The target is the probable transcription termination protein NusA, from Archaea.

Target sequence: MRKVVLDTKTMQTIALFEKQTRAAIKDCIVTDDQVVFIVEEGEIAKAIGKGGSNVRELERRLRKRIRVIEFSPTLERFVLNVISPLEVKSIRVDGDKVFLDAKDLKTRGLLIGRGASNLRFFESIIKRYYPIEELRVS

Starting nanobody, numbered sequentially along the chain: QVQLQESGGGLVQAGGSLRLSCTTSGFTDDLYVLSWFRQAPGEEREFVGRIIRVTGDTRYADSVKGRFTISRDNAKNTFYLQMNSLKTEDTAVYYCAAKRLFGSGYYWGQGTQVTVSS

Folding the sequences together gives this model.
């Protein structure tokens, strides 16, 4: 069985990001409508740039919405970074499940998204670094 | 593809009031954070306050708490900065800015001058 070859588009996107921002990148996820960059702890300001300049240039070059997420070696902090700017009152970790207590009903709806699409996306990002089974909104 | 335009700047005496408007156009459906910033000559751009478009939650810099109020009219794609009890140190170019729910970039207006005379 052959090993899956890394996407050339993703590698080119990483190279562009590093050239534009000089930030230490940890990961890159390319979807049809956006690119998500995960940067090392402490690198978020450099990645975004003064006044958001780096993100604007990357959006222009890639013709996709750009999202930058700062990695954290703490699960709860990383979850907060992934869901930002949505707010929660608390995060509860119970075994391998993570429960979000949304600030209000509108925020709960946005955390979940249509057909749970936002929630599944957040979960997929967290699972790249943490062995959680499930992300849920209470 | 979001454009922001400030209006309402001008000259006002200390102790007076002024209301700024920011009209957003283009793809505005997923704008989430609506913010005001200001920049005095020779200084860095300073956060003034922001409103969450969908919830109406506000937050302000300490220097303007109790004097400035942010509101929005989502039907008109417009948000406002009501400035009361103005001081000469409030003199600056005021910028509106917006951030999308799932984007890391800010969209900026061109700025409007506010001058507070003693």
């Amino acid at each position: 069985m052959r090993k899956v070859v890394l996407d050339t588009k993703t590698m080119q996107t990483i190279a562009l990001f590093e050239k534009q921002t000089r930030a230490a990148i940890k990961d890159c996820i390319v979807t049809d409508d956006q690119v998500v960059f995960i940067v090392e702890e402490g690198e978020i300001a450099k990645a975004i740039g003064k006044g958001g300049s780096n993100v604007r240039e990357l959006e222009r070059r890639l013709r996709k919405r750009i999202r930058v997420i700062e990695f954290s070696p703490t699960l709860e902090r990383f979850v907060l970074n992934v869901i930002s700017p949505l707010e929660v009152k608390s995060i509860r970790v119970d075994g391998d499940k993570v429960f979000l207590d949304a600030k209000d009903l509108k925020t709960r709806g946005l955390l979940i998204g249509r057909g749970a699409s936002n929630l599944r996306f957040f979960e997929s990002i967290i699972k790249r670094y943490y062995p959680i089974e499930e992300l849920r909104v209470s | 593809q979001v454009q922001l335009q400030e209006s309402g700047g001008g000259l006002v005496q200390a102790g007076g009031s002024l209301r700024l408007s920011c009209t957003t156009s283009g793809f505005t459906d997923d704008l989430y954070v609506l913010s005001w910033f200001r920049q005095a000559p020779g200084e860095e751009r300073e956060f003034v306050g922001r409103i969450i478009r969908v919830t109406g939650d506000t937050r302000y810099a300490d220097s303007v708490k109790g004097r400035f109020t942010i509101s929005r009219d989502n039907a008109k794609n417009t948000f406002y900065l009501q400035m009361n009890s103005l001081k000469t140190e409030d003199t600056a170019v005021y910028y509106c800015a917006a951030k999308r729910l799932f984007g890391s970039g800010y969209y900026w207006g061109q700025g409007t001058q506010v001058t507070v005379s003693s």

All structures and outcomes here are computed predictions, and nothing has been measured in a lab.

What does K99R/Y106D do to the starting nanobody's CDR3? The predicted effect is large and positive, making this the current lead. Y106 only grazes target R56, whereas D106 makes a backbone hydrogen bond to it. Position 99 has no steady contact either way, but binder R50 gains a salt bridge with target E87. Neither mutation can be credited alone.

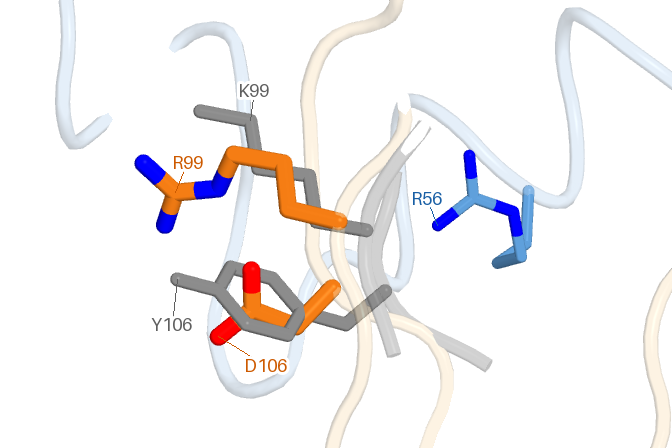
Y106D and K99R with target R56, showing old side chains in gray, new ones in orange and target residues in blue. Only one of the repeated predictions is pictured each time, with dashes for its possible hydrogen bonds; a bond that most other predictions lack is treated as absent in the text.

How does D30Y/V33L in CDR1 fare? It is predicted to bind far worse and is dropped. In the lead, D30 forms a salt bridge with target R65, and V33 rests on target P85. Losing the charge pair may contribute, but the variant cannot be placed reliably on the target.

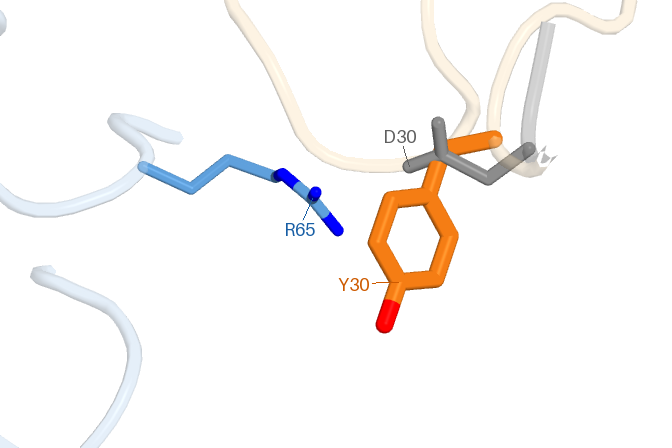
D30Y, overlaid on the earlier design's pose, with target R65.

What about Y32P/D57S, spanning CDR1 and CDR2? The predicted effect is strongly negative, so the lead stays. Y32 lies against target P85, L86 and L110, while D57 pairs with target K103. The new pose is uncertain, though proline would remove the aromatic surface and serine the charge.

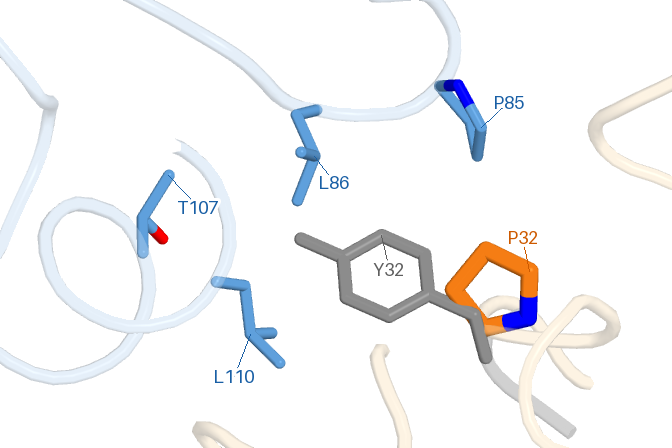
Y32P, overlaid on the earlier design's pose, with target P85, L86, T107 and L110.

What happens with Y32L/T55S/G105P, one mutation in each CDR? Predicted binding is far worse, and the variant is discarded. In the lead, Y32 covers the target's P85 patch, T55 touches target K106, and G105 makes a backbone hydrogen bond to target R56. Proline could distort that backbone, but no dependable pose shows the cause.

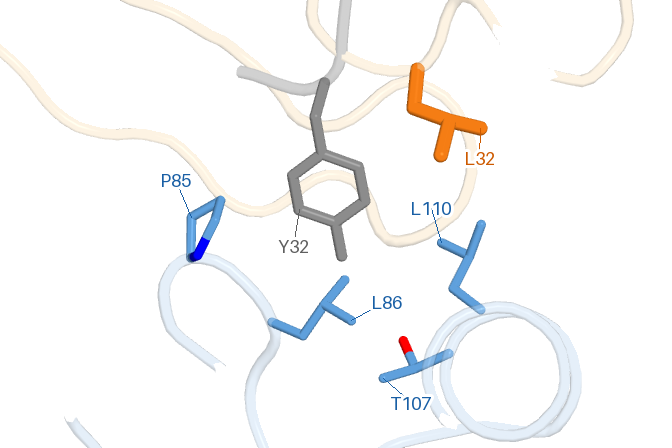
Y32L with target P85, L86, T107 and L110.

How does R100Y in CDR3 compare? It is predicted to bind better and becomes the current lead. Both side chains lie against target R65, so tyrosine probably helps by keeping the packing without the repulsion between two positive charges. The gain comes even though binder D30 loses its salt bridge to that arginine.

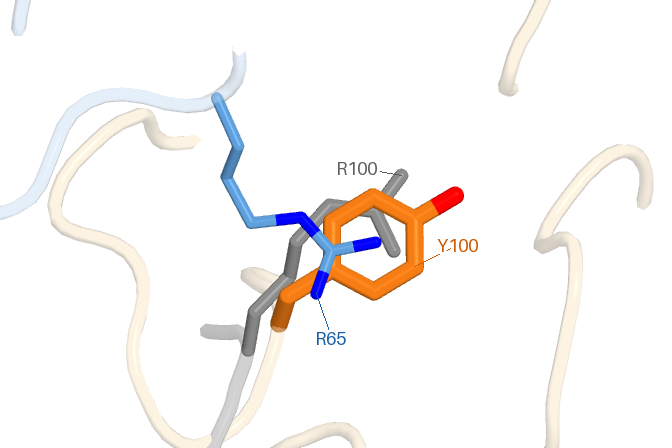
R100Y with target R65.

What does L31E/G105L do? Predicted binding is about the same, and the lead stands. E31 in CDR1 settles against target L110, which L31 only brushes. L105 in CDR3 makes fuller contact than glycine with target V55, R56 and E59, but binder W108 loses its packing and hydrogen bond with target G51.

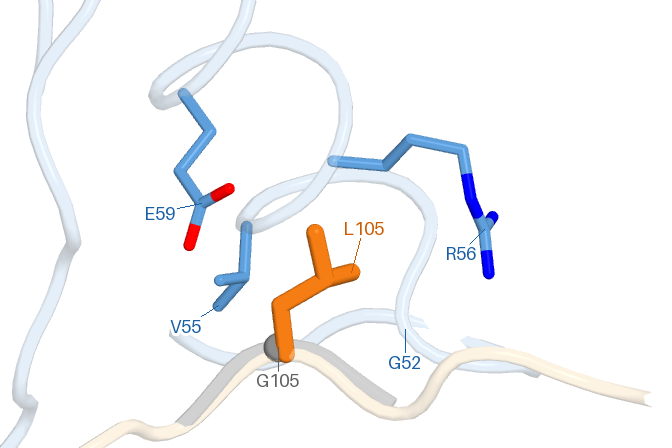
G105L with target G52, V55, R56 and E59.

And G105L alone? The predicted effect is neutral, so it is not kept. Leucine again lies along the target helix bearing V55, R56 and E59, and framework residue W108 again lets go of target G51. The gained and lost contacts may cancel.

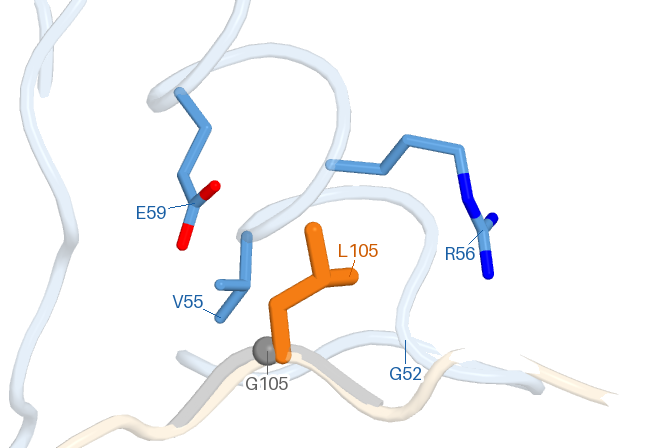
G105L beside target G52, V55, R56 and E59.

What follows from L101I in CDR3? This variant is predicted to bind far worse and is rejected. L101 reaches target P85, L86 and L110, while I101 misses L110, and binder I52 and D57 lose packing too. Isoleucine is similarly hydrophobic but branches nearer the backbone, which suggests that shape matters in this patch.

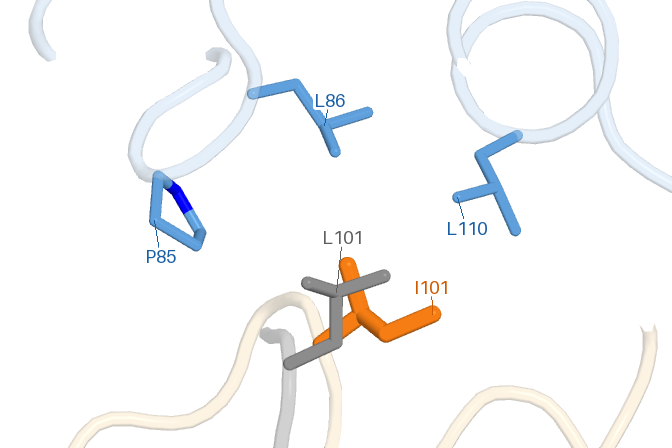
L101I with target P85, L86 and L110.

How does T55M/S104W fare? The predicted effect is large and negative, leaving the lead in place. T55 touches target K106. S104 in CDR3 nestles against target V55, R67 and V68 and hydrogen bonds to the backbone of target I66 and V68. Tryptophan may be too bulky beside this strand, although the pose is unresolved and T55M could contribute.

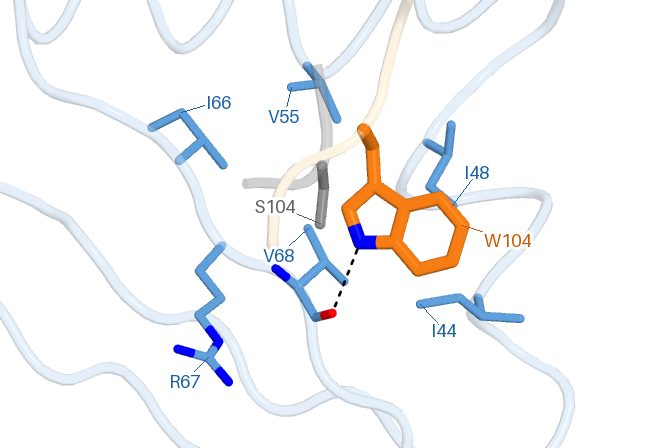
S104W with target I44, I48, V55, I66, R67 and V68.

What about R59L/F102G? Modelled binding is far worse, so neither mutation is kept. R59 in CDR2 forms a salt bridge with target E87, and F102 in CDR3 sits against target L86 and F122. No reliable pose emerges, plausibly because a charge pair and an aromatic anchor disappear together.

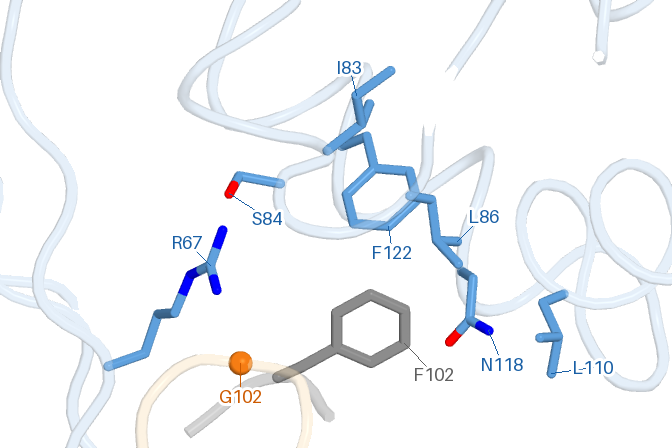
F102G, overlaid on the earlier design's pose, with target residues including L86, N118 and F122.

How does L31E/V54I compare? Predicted binding is essentially unchanged, and the lead remains. E31 moves into closer contact with target L110. I54 in CDR2 keeps valine's contact with that leucine and adds a backbone hydrogen bond to target K106, yet these additions bring no clear benefit.

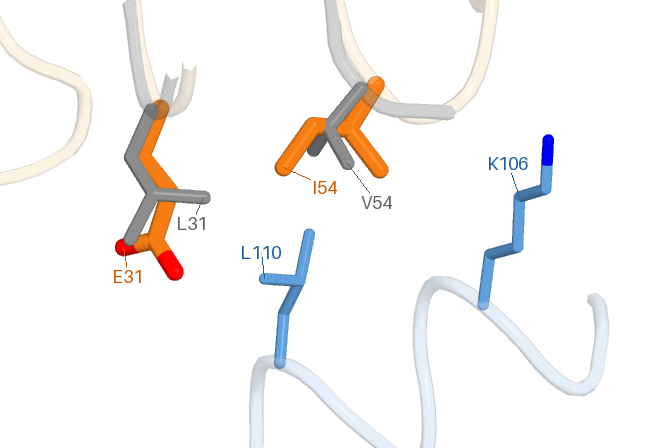
V54I and L31E with target K106 and L110.

And L31E by itself? The predicted effect is again neutral, and the variant is set aside. Glutamate packs against target L110 where leucine hardly reaches it, presumably using the nonpolar stem of its side chain. The position appears to tolerate either residue.

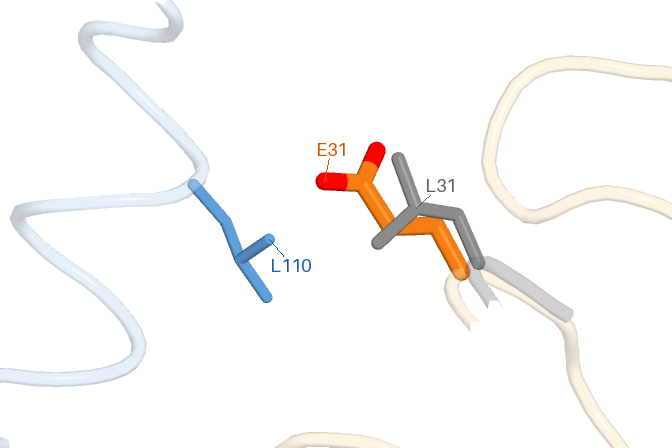
L31E with target L110.

What does I52V/R99Y/S104Y do? It is predicted to bind far worse and is dropped. In the lead, I52 in CDR2 rests on target P85, R99 grazes that proline, and S104 bonds to the target strand. Crowding by a ring at 104 is plausible, but three mutations and an uncertain pose leave the cause open.

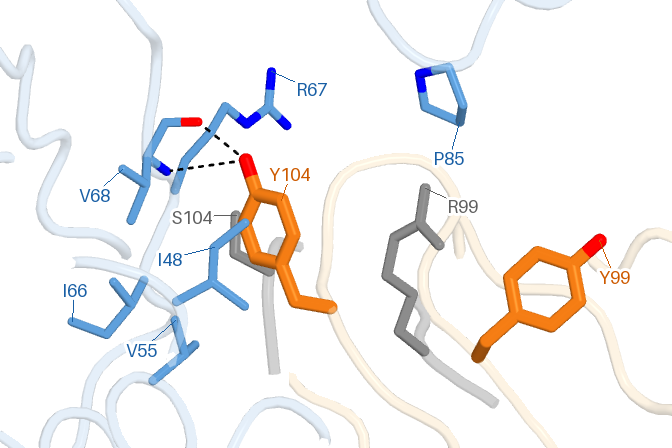
S104Y and R99Y with target I48, V55, I66, R67, V68 and P85.

What happens with L31E/V54I/D106Y? The predicted effect is positive, and all three mutations pass into the current lead. E31 gains packing against target L110, and I54 retains it. The restored Y106 brushes target G51 and R56, where D106 brushes only R56. Since L31E/V54I is neutral, D106Y appears to make the difference in this background, though such light contacts do not explain why.

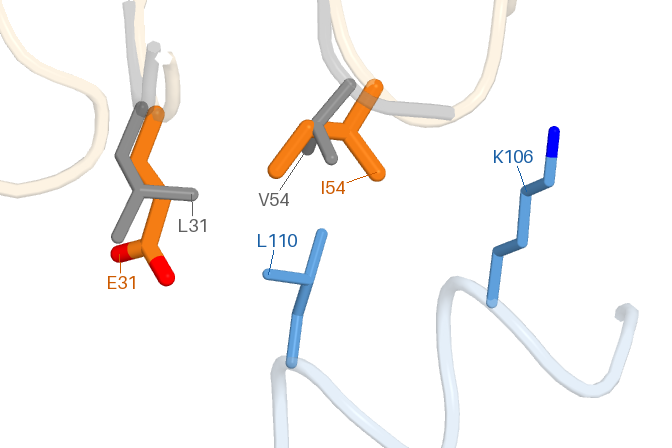
V54I and L31E with target K106 and L110.

How does R99G/S104T fare? It is predicted to bind worse and is not adopted. T104 keeps serine's hydrogen bonds and adds contact with target I48, while G99 loses only a glancing touch on target P85. The contacts offer no clear explanation; glycine may loosen CDR3, or threonine may fit less comfortably.

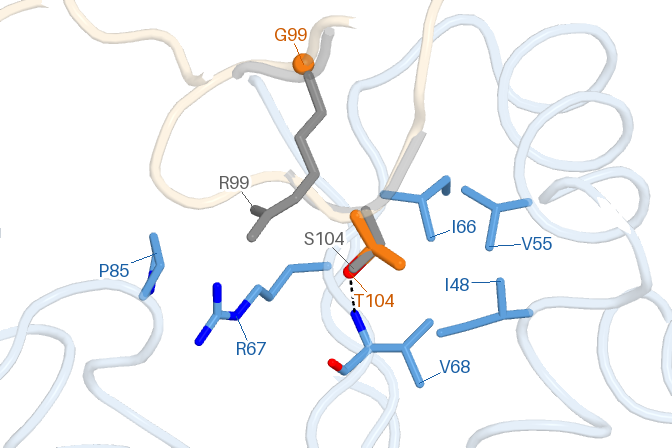
S104T and R99G with target I48, V55, I66, R67, V68 and P85.

What about Y107W in CDR3? Predicted binding stays level, so Y107 remains. Either ring lies against target R56, suggesting that both offer a suitable aromatic face to the arginine.

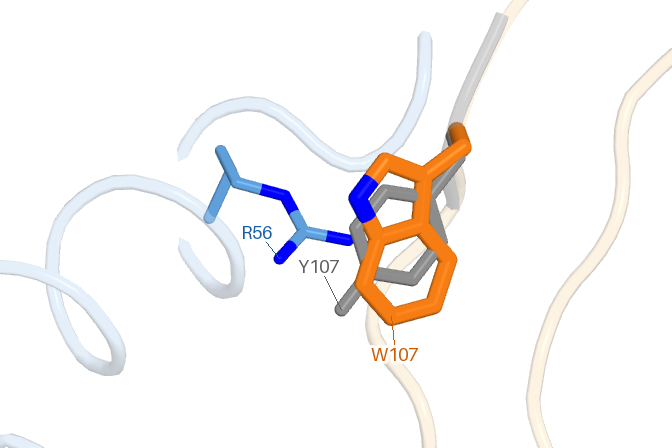
Y107W with target R56.

What follows from R59N/S104Y? The predicted effect is strongly negative, and the lead holds. N59 loses arginine's faint contact with target E87. Y104 reaches target I48 but gives up the backbone hydrogen bond with target I66. The pose shifts and binder R50 loses its salt bridge to target E87, perhaps because the ring needs more room.

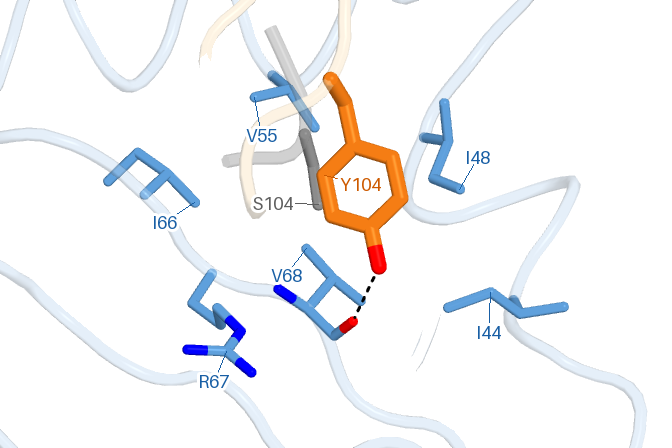
S104Y with target I44, I48, V55, I66, R67 and V68.

How does I54D/S104F compare? It is predicted to bind far worse and is discarded. D54 trades packing against target L110 for a backbone hydrogen bond to target K106. F104 reaches target I48 but loses the hydrogen bonds to target I66 and V68, and binder R50 again parts from target E87. Either a charge beside a hydrophobic patch or the broken strand pairing could be responsible.

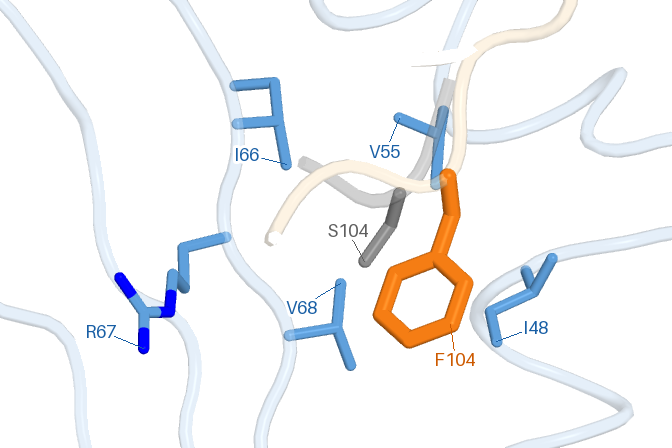
S104F with target I48, V55, I66, R67 and V68.

The best design overall carries L31E/V54I/K99R/R100Y, with position 106 back to its original tyrosine. Its interface is modelled with confidence, and it is predicted to bind far better than the starting nanobody.

Final sequence: QVQLQESGGGLVQAGGSLRLSCTTSGFTDDEYVLSWFRQAPGEEREFVGRIIRITGDTRYADSVKGRFTISRDNAKNTFYLQMNSLKTEDTAVYYCAARYLFGSGYYWGQGTQVTVSS

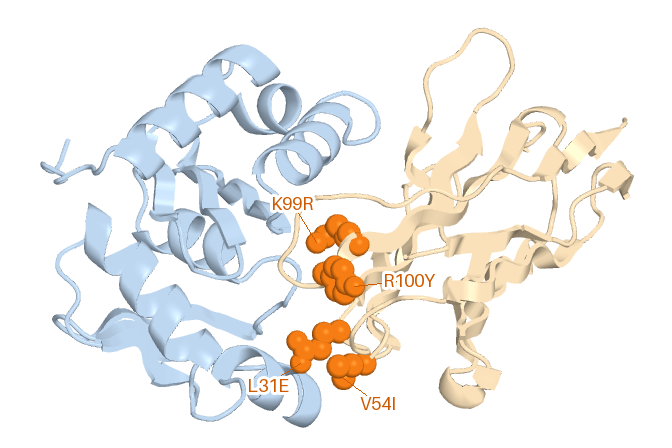
The whole final complex, with the target in pale blue, the binder in pale orange and the side chains that differ from the start as orange spheres.

The predictions favor a binder that covers the target's hydrophobic patch of P85, L86, L110 and F122. Leucine at binder position 101 has the most direct support, accompanied by aromatic F102 and aliphatic side chains at 52 and 54. They also favor a small serine at 104, bonded to the target strand at I66 and V68, tyrosine at 100 against target R65, and an aromatic ring at 107 against target R56. Around this core, binder E44, R50 and D57 form salt bridges with target K50, E87 and K103 respectively, and binder W108 holds target G51. Binder R99 is worth keeping, though its contribution is never isolated.

The predictions argue against isoleucine at 101 and a positive charge at 100. Every variant with a large ring at 104, or with Y32 or F102 replaced, is also predicted to bind far worse, although each carries other mutations too. Extra contact alone, as at binder positions 31 and 105, is not enough to improve predicted binding.